# Minibinder variants against a HEPN domain-containing protein

The target was a HEPN domain-containing protein from the TACK group of archaea, and the sequence used may represent just one domain.

Target sequence: MSLSKWEVLYKEALKDIEVGNYNKAASAIYFSIRKAVEEVLIRMKLNIPRRDDKLANVLKHLGFDEEAELFMELYNLRKKADYSDENIDRNEITKAIEKYERIYQQLTKLNRI

The site spanned helices and loops, combining hydrophobic residues (Met44, Leu46, Leu62, Phe64, Leu110 and Ile113) with His61, the Gly63 backbone and the positively charged Lys109 and Arg112. An 84-residue minibinder faced it with helices 2 and 3.

Starting binder sequence: SIREKIEAVLRRVKEIQPGVTIAHLEDLIELMGRLVQYRAEIEEQMEEHPGLHAEEKQQNLEMISTTAHMVRDLLLAFGDMEAQ

Folding the sequences together gives this model.
Amino acid sequence: MSLSKWEVLYKEALKDIEVGNYNKAASAIYFSIRKAVEEVLIRMKLNIPRRDDKLANVLKHLGFDEEAELFMELYNLRKKADYSDENIDRNEITKAIEKYERIYQQLTKLNRI
Amino acid sequence: SIREKIEAVLRRVKEIQPGVTIAHLEDLIELMGRLVQYRAEIEEQMEEHPGLHAEEKQQNLEMISTTAHMVRDLLLAFGDMEAQ
Repeated sequence: MSLSKWEVLYKEALKDIEVGNYNKAASAIYFSIRKAVEEVLIRMKLNIPRRDDKLANVLKHLGFDEEAELFMELYNLRKKADYSDENIDRNEITKAIEKYERIYQQLTKLNRI
Repeated sequence: SIREKIEAVLRRVKEIQPGVTIAHLEDLIELMGRLVQYRAEIEEQMEEHPGLHAEEKQQNLEMISTTAHMVRDLLLAFGDMEAQ
């Protein structure tokens, strides 16, 4: 059985963190959780918005208000990593993993049904 | 009316909740889909006509949110059972 795309991206993020590649890790973390959310929407037979803010809004519509906020925080961290002159530091990536795990623990329950 | 549709979903969820089983799974998914649709309809109306019937629309959004949280909790409970 092959790993899903979100699992592959998450494992890539962990390897990036291990070697100190926090900018890459921030991107991998975000796209991992984005793919996991998309899988929930597919299972719920819902359309997948192309825009990240609308995707977070659907998550909010499903009753995951706090998780939608965390999702947008990961999105903004990825934008900082990709577009700003600043590097993502260890504290930021540690918090990003915590946010990811909070969202993921809820979403994985829905993927099992 | 949209409020009646939301209330019908809430009543069905309350009916299912005390005796929820795996046989209710598809019904709960369908009810969640209705709530997502009704919220989208209300939000679209609020964008097209800002302020029109705003208090009623806000009350409907709150009822949808409450109902969606109930459905979410039931769906998550099934996910927890499958993990064991």

Each candidate was made by mutating the best design so far. All structures were predicted, and every binding outcome was inferred from them rather than measured.

## 1. Glutamate 82 to leucine

In binder helix 3, Glu82 only grazed target Arg112. With leucine there, the candidate scored far above the start, and the mutation was kept. Leu82 packed against target Arg112 and Ile113, probably extending the nonpolar interface, and binder Gly79 gained a backbone hydrogen bond to that arginine.

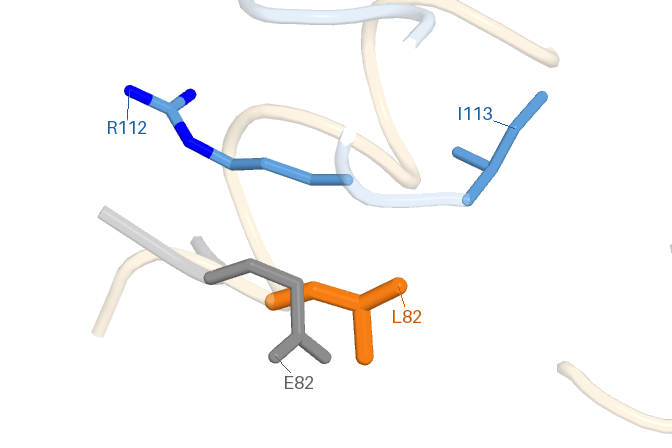
Glutamate 82 (gray) to leucine (orange), with target Arg112 and Ile113 in blue. Here and below, any dashes link polar atoms that lie close in one sampled model; a bond that most other predictions lack is treated as absent in the text.

## 2. Leucine 75 to valine

Binder Leu75, in helix 3, lay against target Met44 and Ile113. Valine was predicted to diminish binding sharply. No reliable pose emerged, but valine is shorter and less suited to helices, so it may have failed to reach these residues.

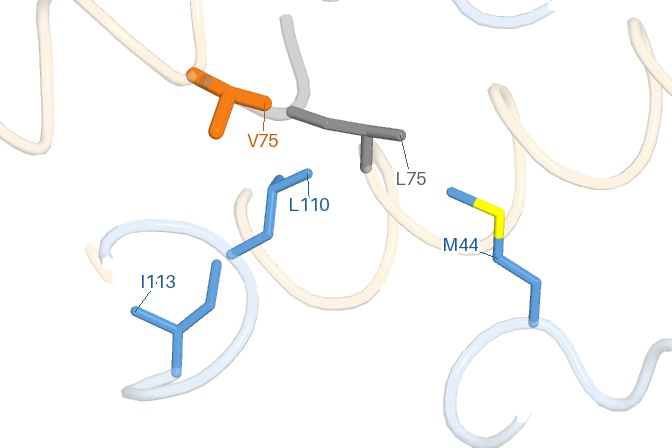
Leucine 75 to valine, with target Met44, Leu110 and Ile113.

## 3. Isoleucine 29 to serine

From helix 2, binder Ile29 rested on target Met44. The serine candidate scored far below the best design so far and could not be placed with confidence. A small polar side chain was probably a poor partner for methionine.

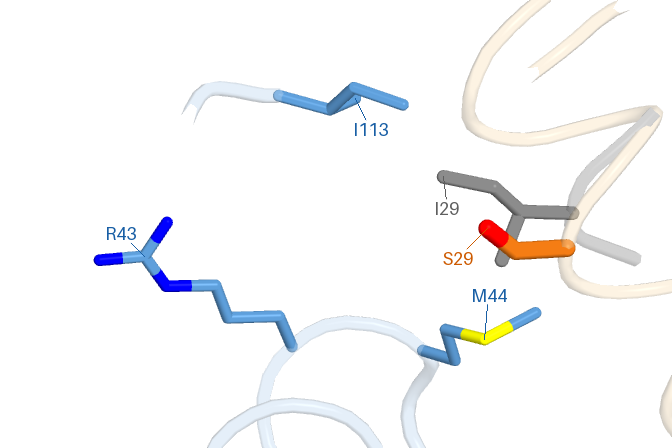
Isoleucine 29 to serine, near target Arg43, Met44 and Ile113.

## 4. Aspartate 80 to glutamine

Asp80, in binder helix 3, formed a salt bridge with target Lys109. With glutamine, the design was predicted to bind much more weakly. Gln80 still touched the lysine, but the salt bridge disappeared, as did the bond from binder Gly79 to target Arg112. The missing negative charge was the likely cause.

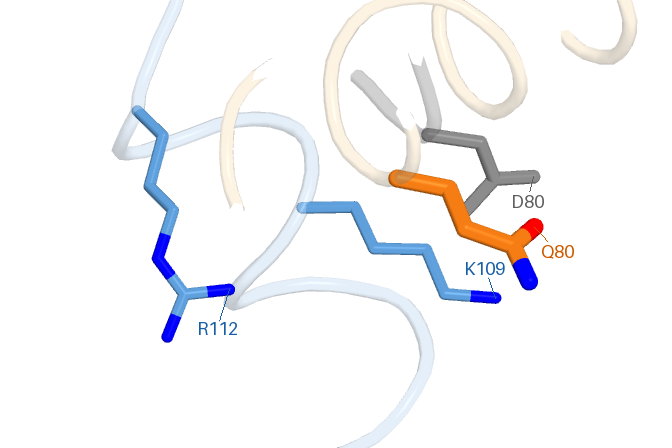
Aspartate 80 to glutamine, beside target Lys109 and Arg112.

## 5. Glutamate 43 to histidine and aspartate 80 to glutamine

Binder Glu43, in helix 2, hydrogen-bonded to target His61, while binder Asp80 paired with target Lys109. Together the mutations scored far below the best design so far, and the pose was uncertain. Since glutamine 80 alone had been costly, the histidine's share could not be judged.

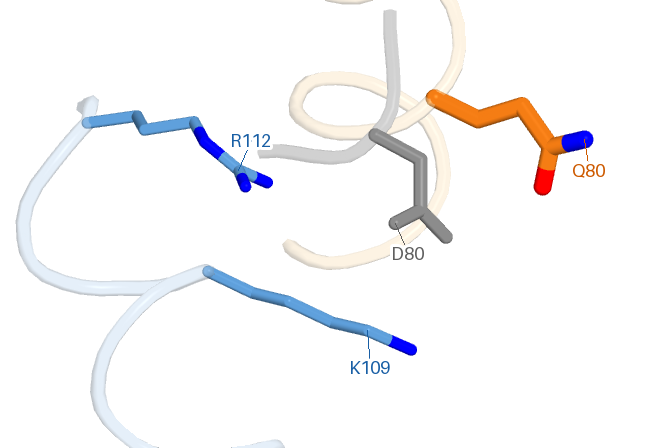
Aspartate 80 to glutamine, with the variant overlaid on the earlier pose beside target Lys109 and Arg112.

## 6. Alanine 68 to histidine

Binder Ala68, in helix 3, lightly brushed target His61 and Leu62. Histidine was predicted to diminish binding greatly. The complex had no dependable arrangement, possibly because the ring needed more room than this spot offered.

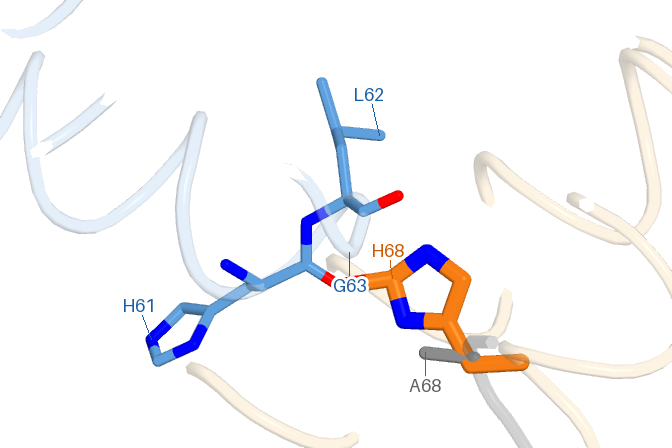
Alanine 68 to histidine, with target His61, Leu62 and Gly63.

## 7. Arginine 72 to methionine

Arg72, in binder helix 3, hydrogen-bonded to the target's Gly63 backbone and lay across Gly63 and Phe64. Methionine scored far below arginine. The binder's placement was unresolved, perhaps because methionine preserved a long nonpolar chain but could not donate the hydrogen bond.

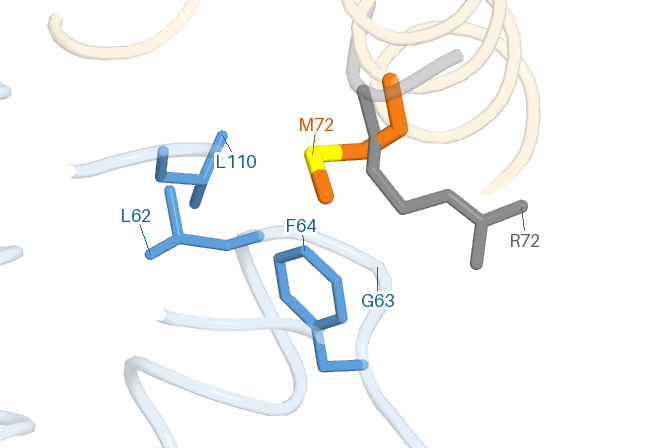
Arginine 72 to methionine, superimposed on the earlier pose with target Leu62, Gly63, Phe64 and Leu110.

## 8. Glycine 79 to alanine

In helix 3, binder Gly79 made a backbone hydrogen bond to target Arg112. The alanine candidate was predicted to bind more weakly. Ala79 touched target Lys109 and lacked that bond, suggesting that even a methyl group altered how the helix sat.

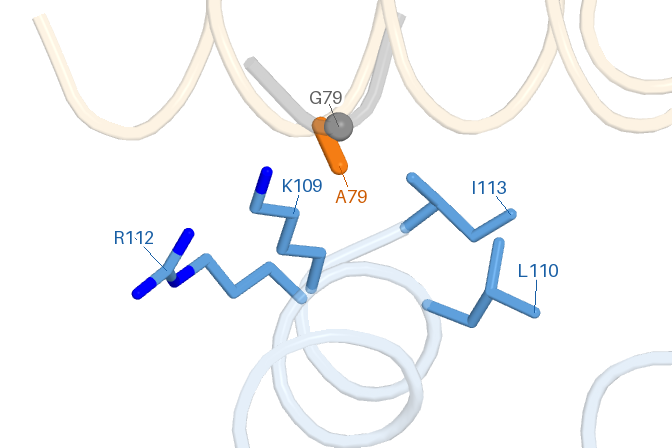
Glycine 79 to alanine, among target Lys109, Leu110, Arg112 and Ile113.

## 9. Glutamate 43 to lysine

This mutation reversed the charge of binder Glu43, the hydrogen-bond partner of target His61. It scored far below the best design so far and gave no trustworthy pose. Lysine cannot accept a hydrogen bond as glutamate does, and its charge may have suited this rather basic site poorly.

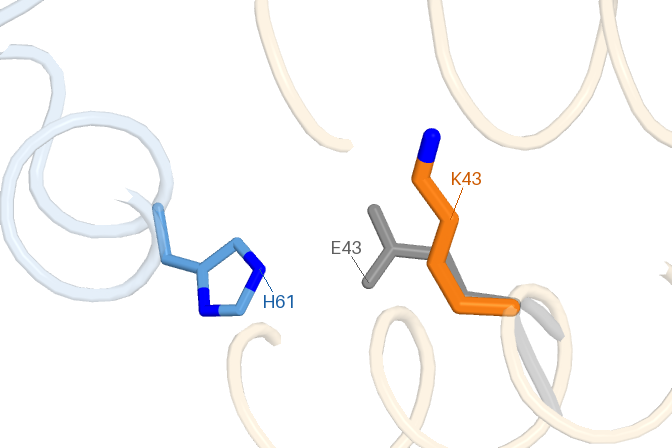
Glutamate 43 to lysine, with target His61.

## 10. Isoleucine 29 to leucine

Binder Ile29, which contacted target Met44, was exchanged for its isomer. The candidate was predicted to bind far more weakly. Leu29 still reached the methionine, but binder Leu75 no longer did, so isoleucine's particular shape may have supported the surrounding packing.

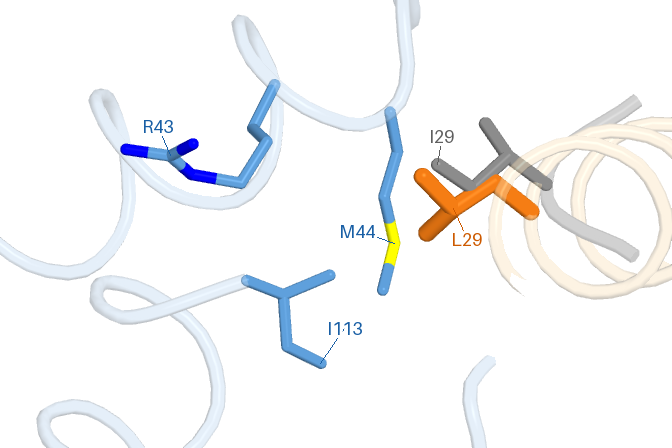
Isoleucine 29 to leucine, near target Arg43, Met44 and Ile113.

## 11. Valine 36 to leucine

In the best design so far, Val36 of helix 2 only skimmed target Leu46, His61 and Leu62. Leucine was predicted to boost binding and was carried forward. It settled against target Leu46 and His61, and its longer reach apparently outweighed a lost hydrogen bond between binder His69 and the target's Gly63 backbone.

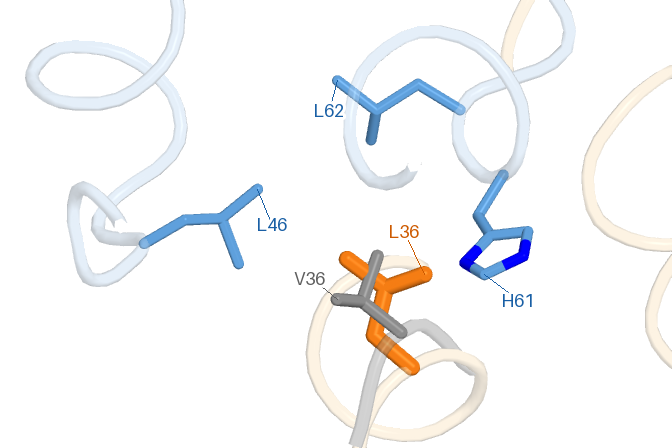
Valine 36 to leucine, with target Leu46, His61 and Leu62.

## 12. Phenylalanine 78 to isoleucine

Binder Phe78, in helix 3, made marginal contact with target Ile113. The isoleucine candidate scored above the best design so far and replaced it. Contact remained marginal, and binder Gly79 lost its hydrogen bond to target Arg112, so the contacts did not explain the gain.

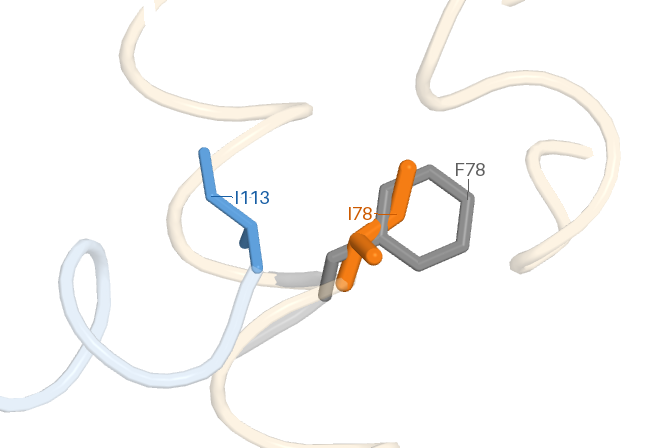
Phenylalanine 78 to isoleucine, beside target Ile113.

## 13. Histidine 69 to threonine and arginine 72 to tyrosine

Both residues of binder helix 3 touched target Gly63. His69 also hydrogen-bonded to target Asp65, while Arg72 bonded to the Gly63 backbone and leaned on target Phe64. The double mutation was predicted to diminish binding severely, leaving no convincing pose. Lost hydrogen bonds were a plausible cause, but neither mutation could be blamed alone.

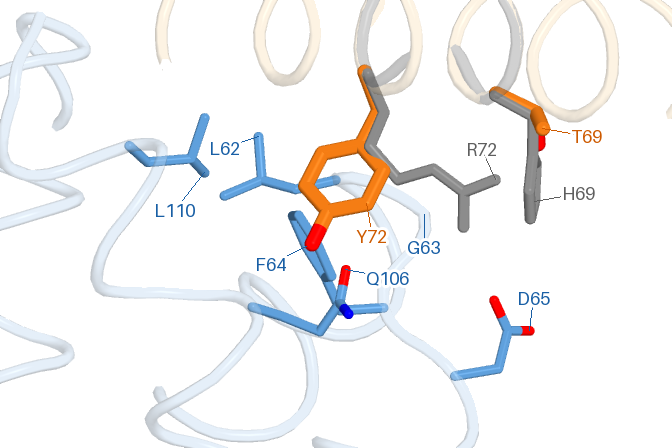
Histidine 69 to threonine and arginine 72 to tyrosine, overlaid on the earlier pose with target Leu62, Gly63, Phe64, Asp65, Gln106 and Leu110.

## 14. Arginine 39 to proline

Binder Arg39, in helix 2, pressed against target His61. With proline, the candidate scored far below the best design so far. Its position on the target was unclear, and proline, lacking a backbone amide hydrogen, probably disrupted the helix.

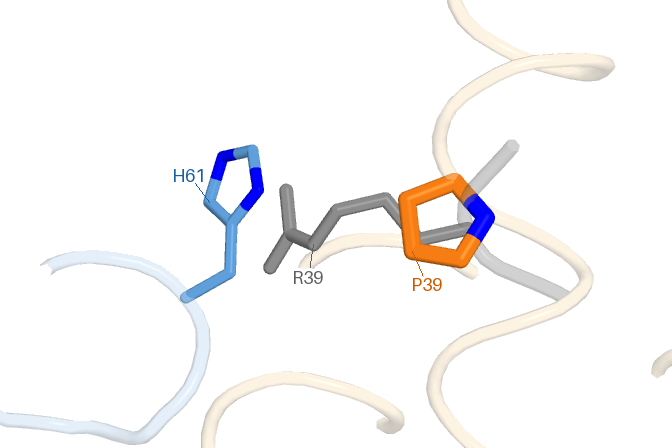
Arginine 39 to proline, superimposed on the earlier pose with target His61.

## 15. Leucine 75 to methionine

At this stage, binder Leu75 packed against target Met44. The methionine version was predicted to bind more weakly. It kept that contact, leaving the cause unclear, although a more flexible side chain may have fitted less snugly.

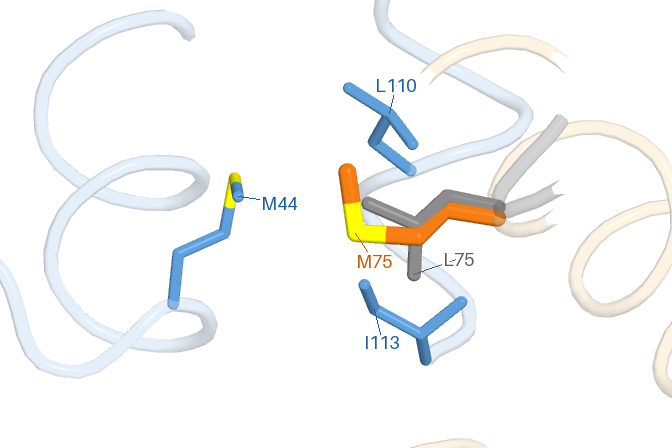
Leucine 75 to methionine, with target Met44, Leu110 and Ile113.

## 16. Leucine 25 to alanine and arginine 72 to lysine

Binder Leu25, in helix 2, rested on target Ile113, while binder Arg72 engaged target Gly63 and Phe64. The pair of mutations was predicted to boost binding, and both were kept. Lys72 preserved the packing and the hydrogen bond to the Gly63 backbone. Ala25 hardly reached target Ile113, which now met binder Leu75 and Ile78. This repacking may have helped, but neither mutation was tested alone.

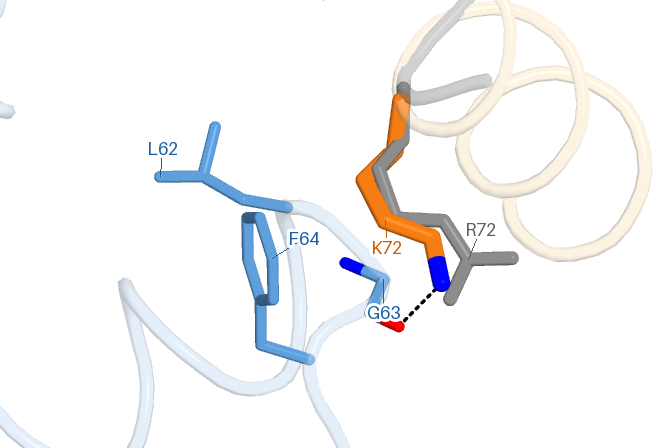
Arginine 72 to lysine, with target Leu62, Gly63 and Phe64.

## The best design overall

Candidate 16 scored far above the start and had a confidently predicted interface. It carried leucine 25 to alanine, valine 36 to leucine, arginine 72 to lysine, phenylalanine 78 to isoleucine and glutamate 82 to leucine.

Final binder sequence: SIREKIEAVLRRVKEIQPGVTIAHAEDLIELMGRLLQYRAEIEEQMEEHPGLHAEEKQQNLEMISTTAHMVKDLLLAIGDMLAQ

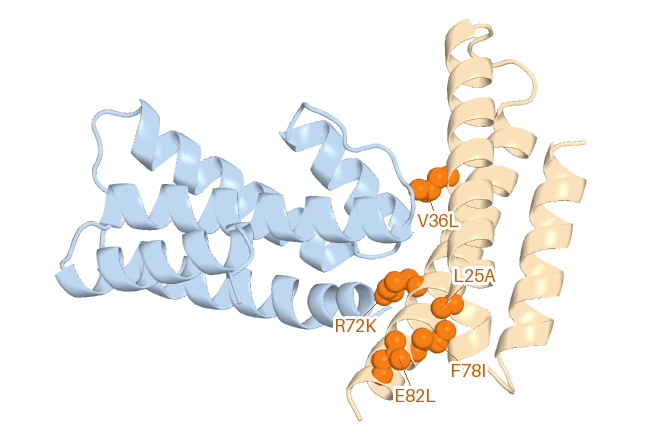
The final complex, with the target pale blue, the binder pale orange and side chains that differ from the start as orange spheres.

## What the predictions favored

The predictions favored a closely fitted hydrophobic face. Binder Ile29, Met32 and Leu75 gathered around target Met44, and binder Leu76 covered target Phe64 and Leu110, although positions 32 and 76 were never varied. Leucines at binder positions 36 and 82 extended this face toward target Leu46 and Ile113, respectively.

The preferred polar residues were a long, positive hydrogen-bond donor at binder position 72 for the target's Gly63 backbone, and aspartate at 80 for target Lys109. Glutamate was favored at binder position 43, though it was not among the final contacts.

In the binder, the predictions argued against enlarging Ala68 or Gly79, neutralizing position 72 or 80, reversing the charge at 43, and placing proline in helix 2. At positions 29 and 75, even similar hydrophobic replacements scored below the originals, suggesting that this target called for specific side-chain shapes as well as nonpolar chemistry.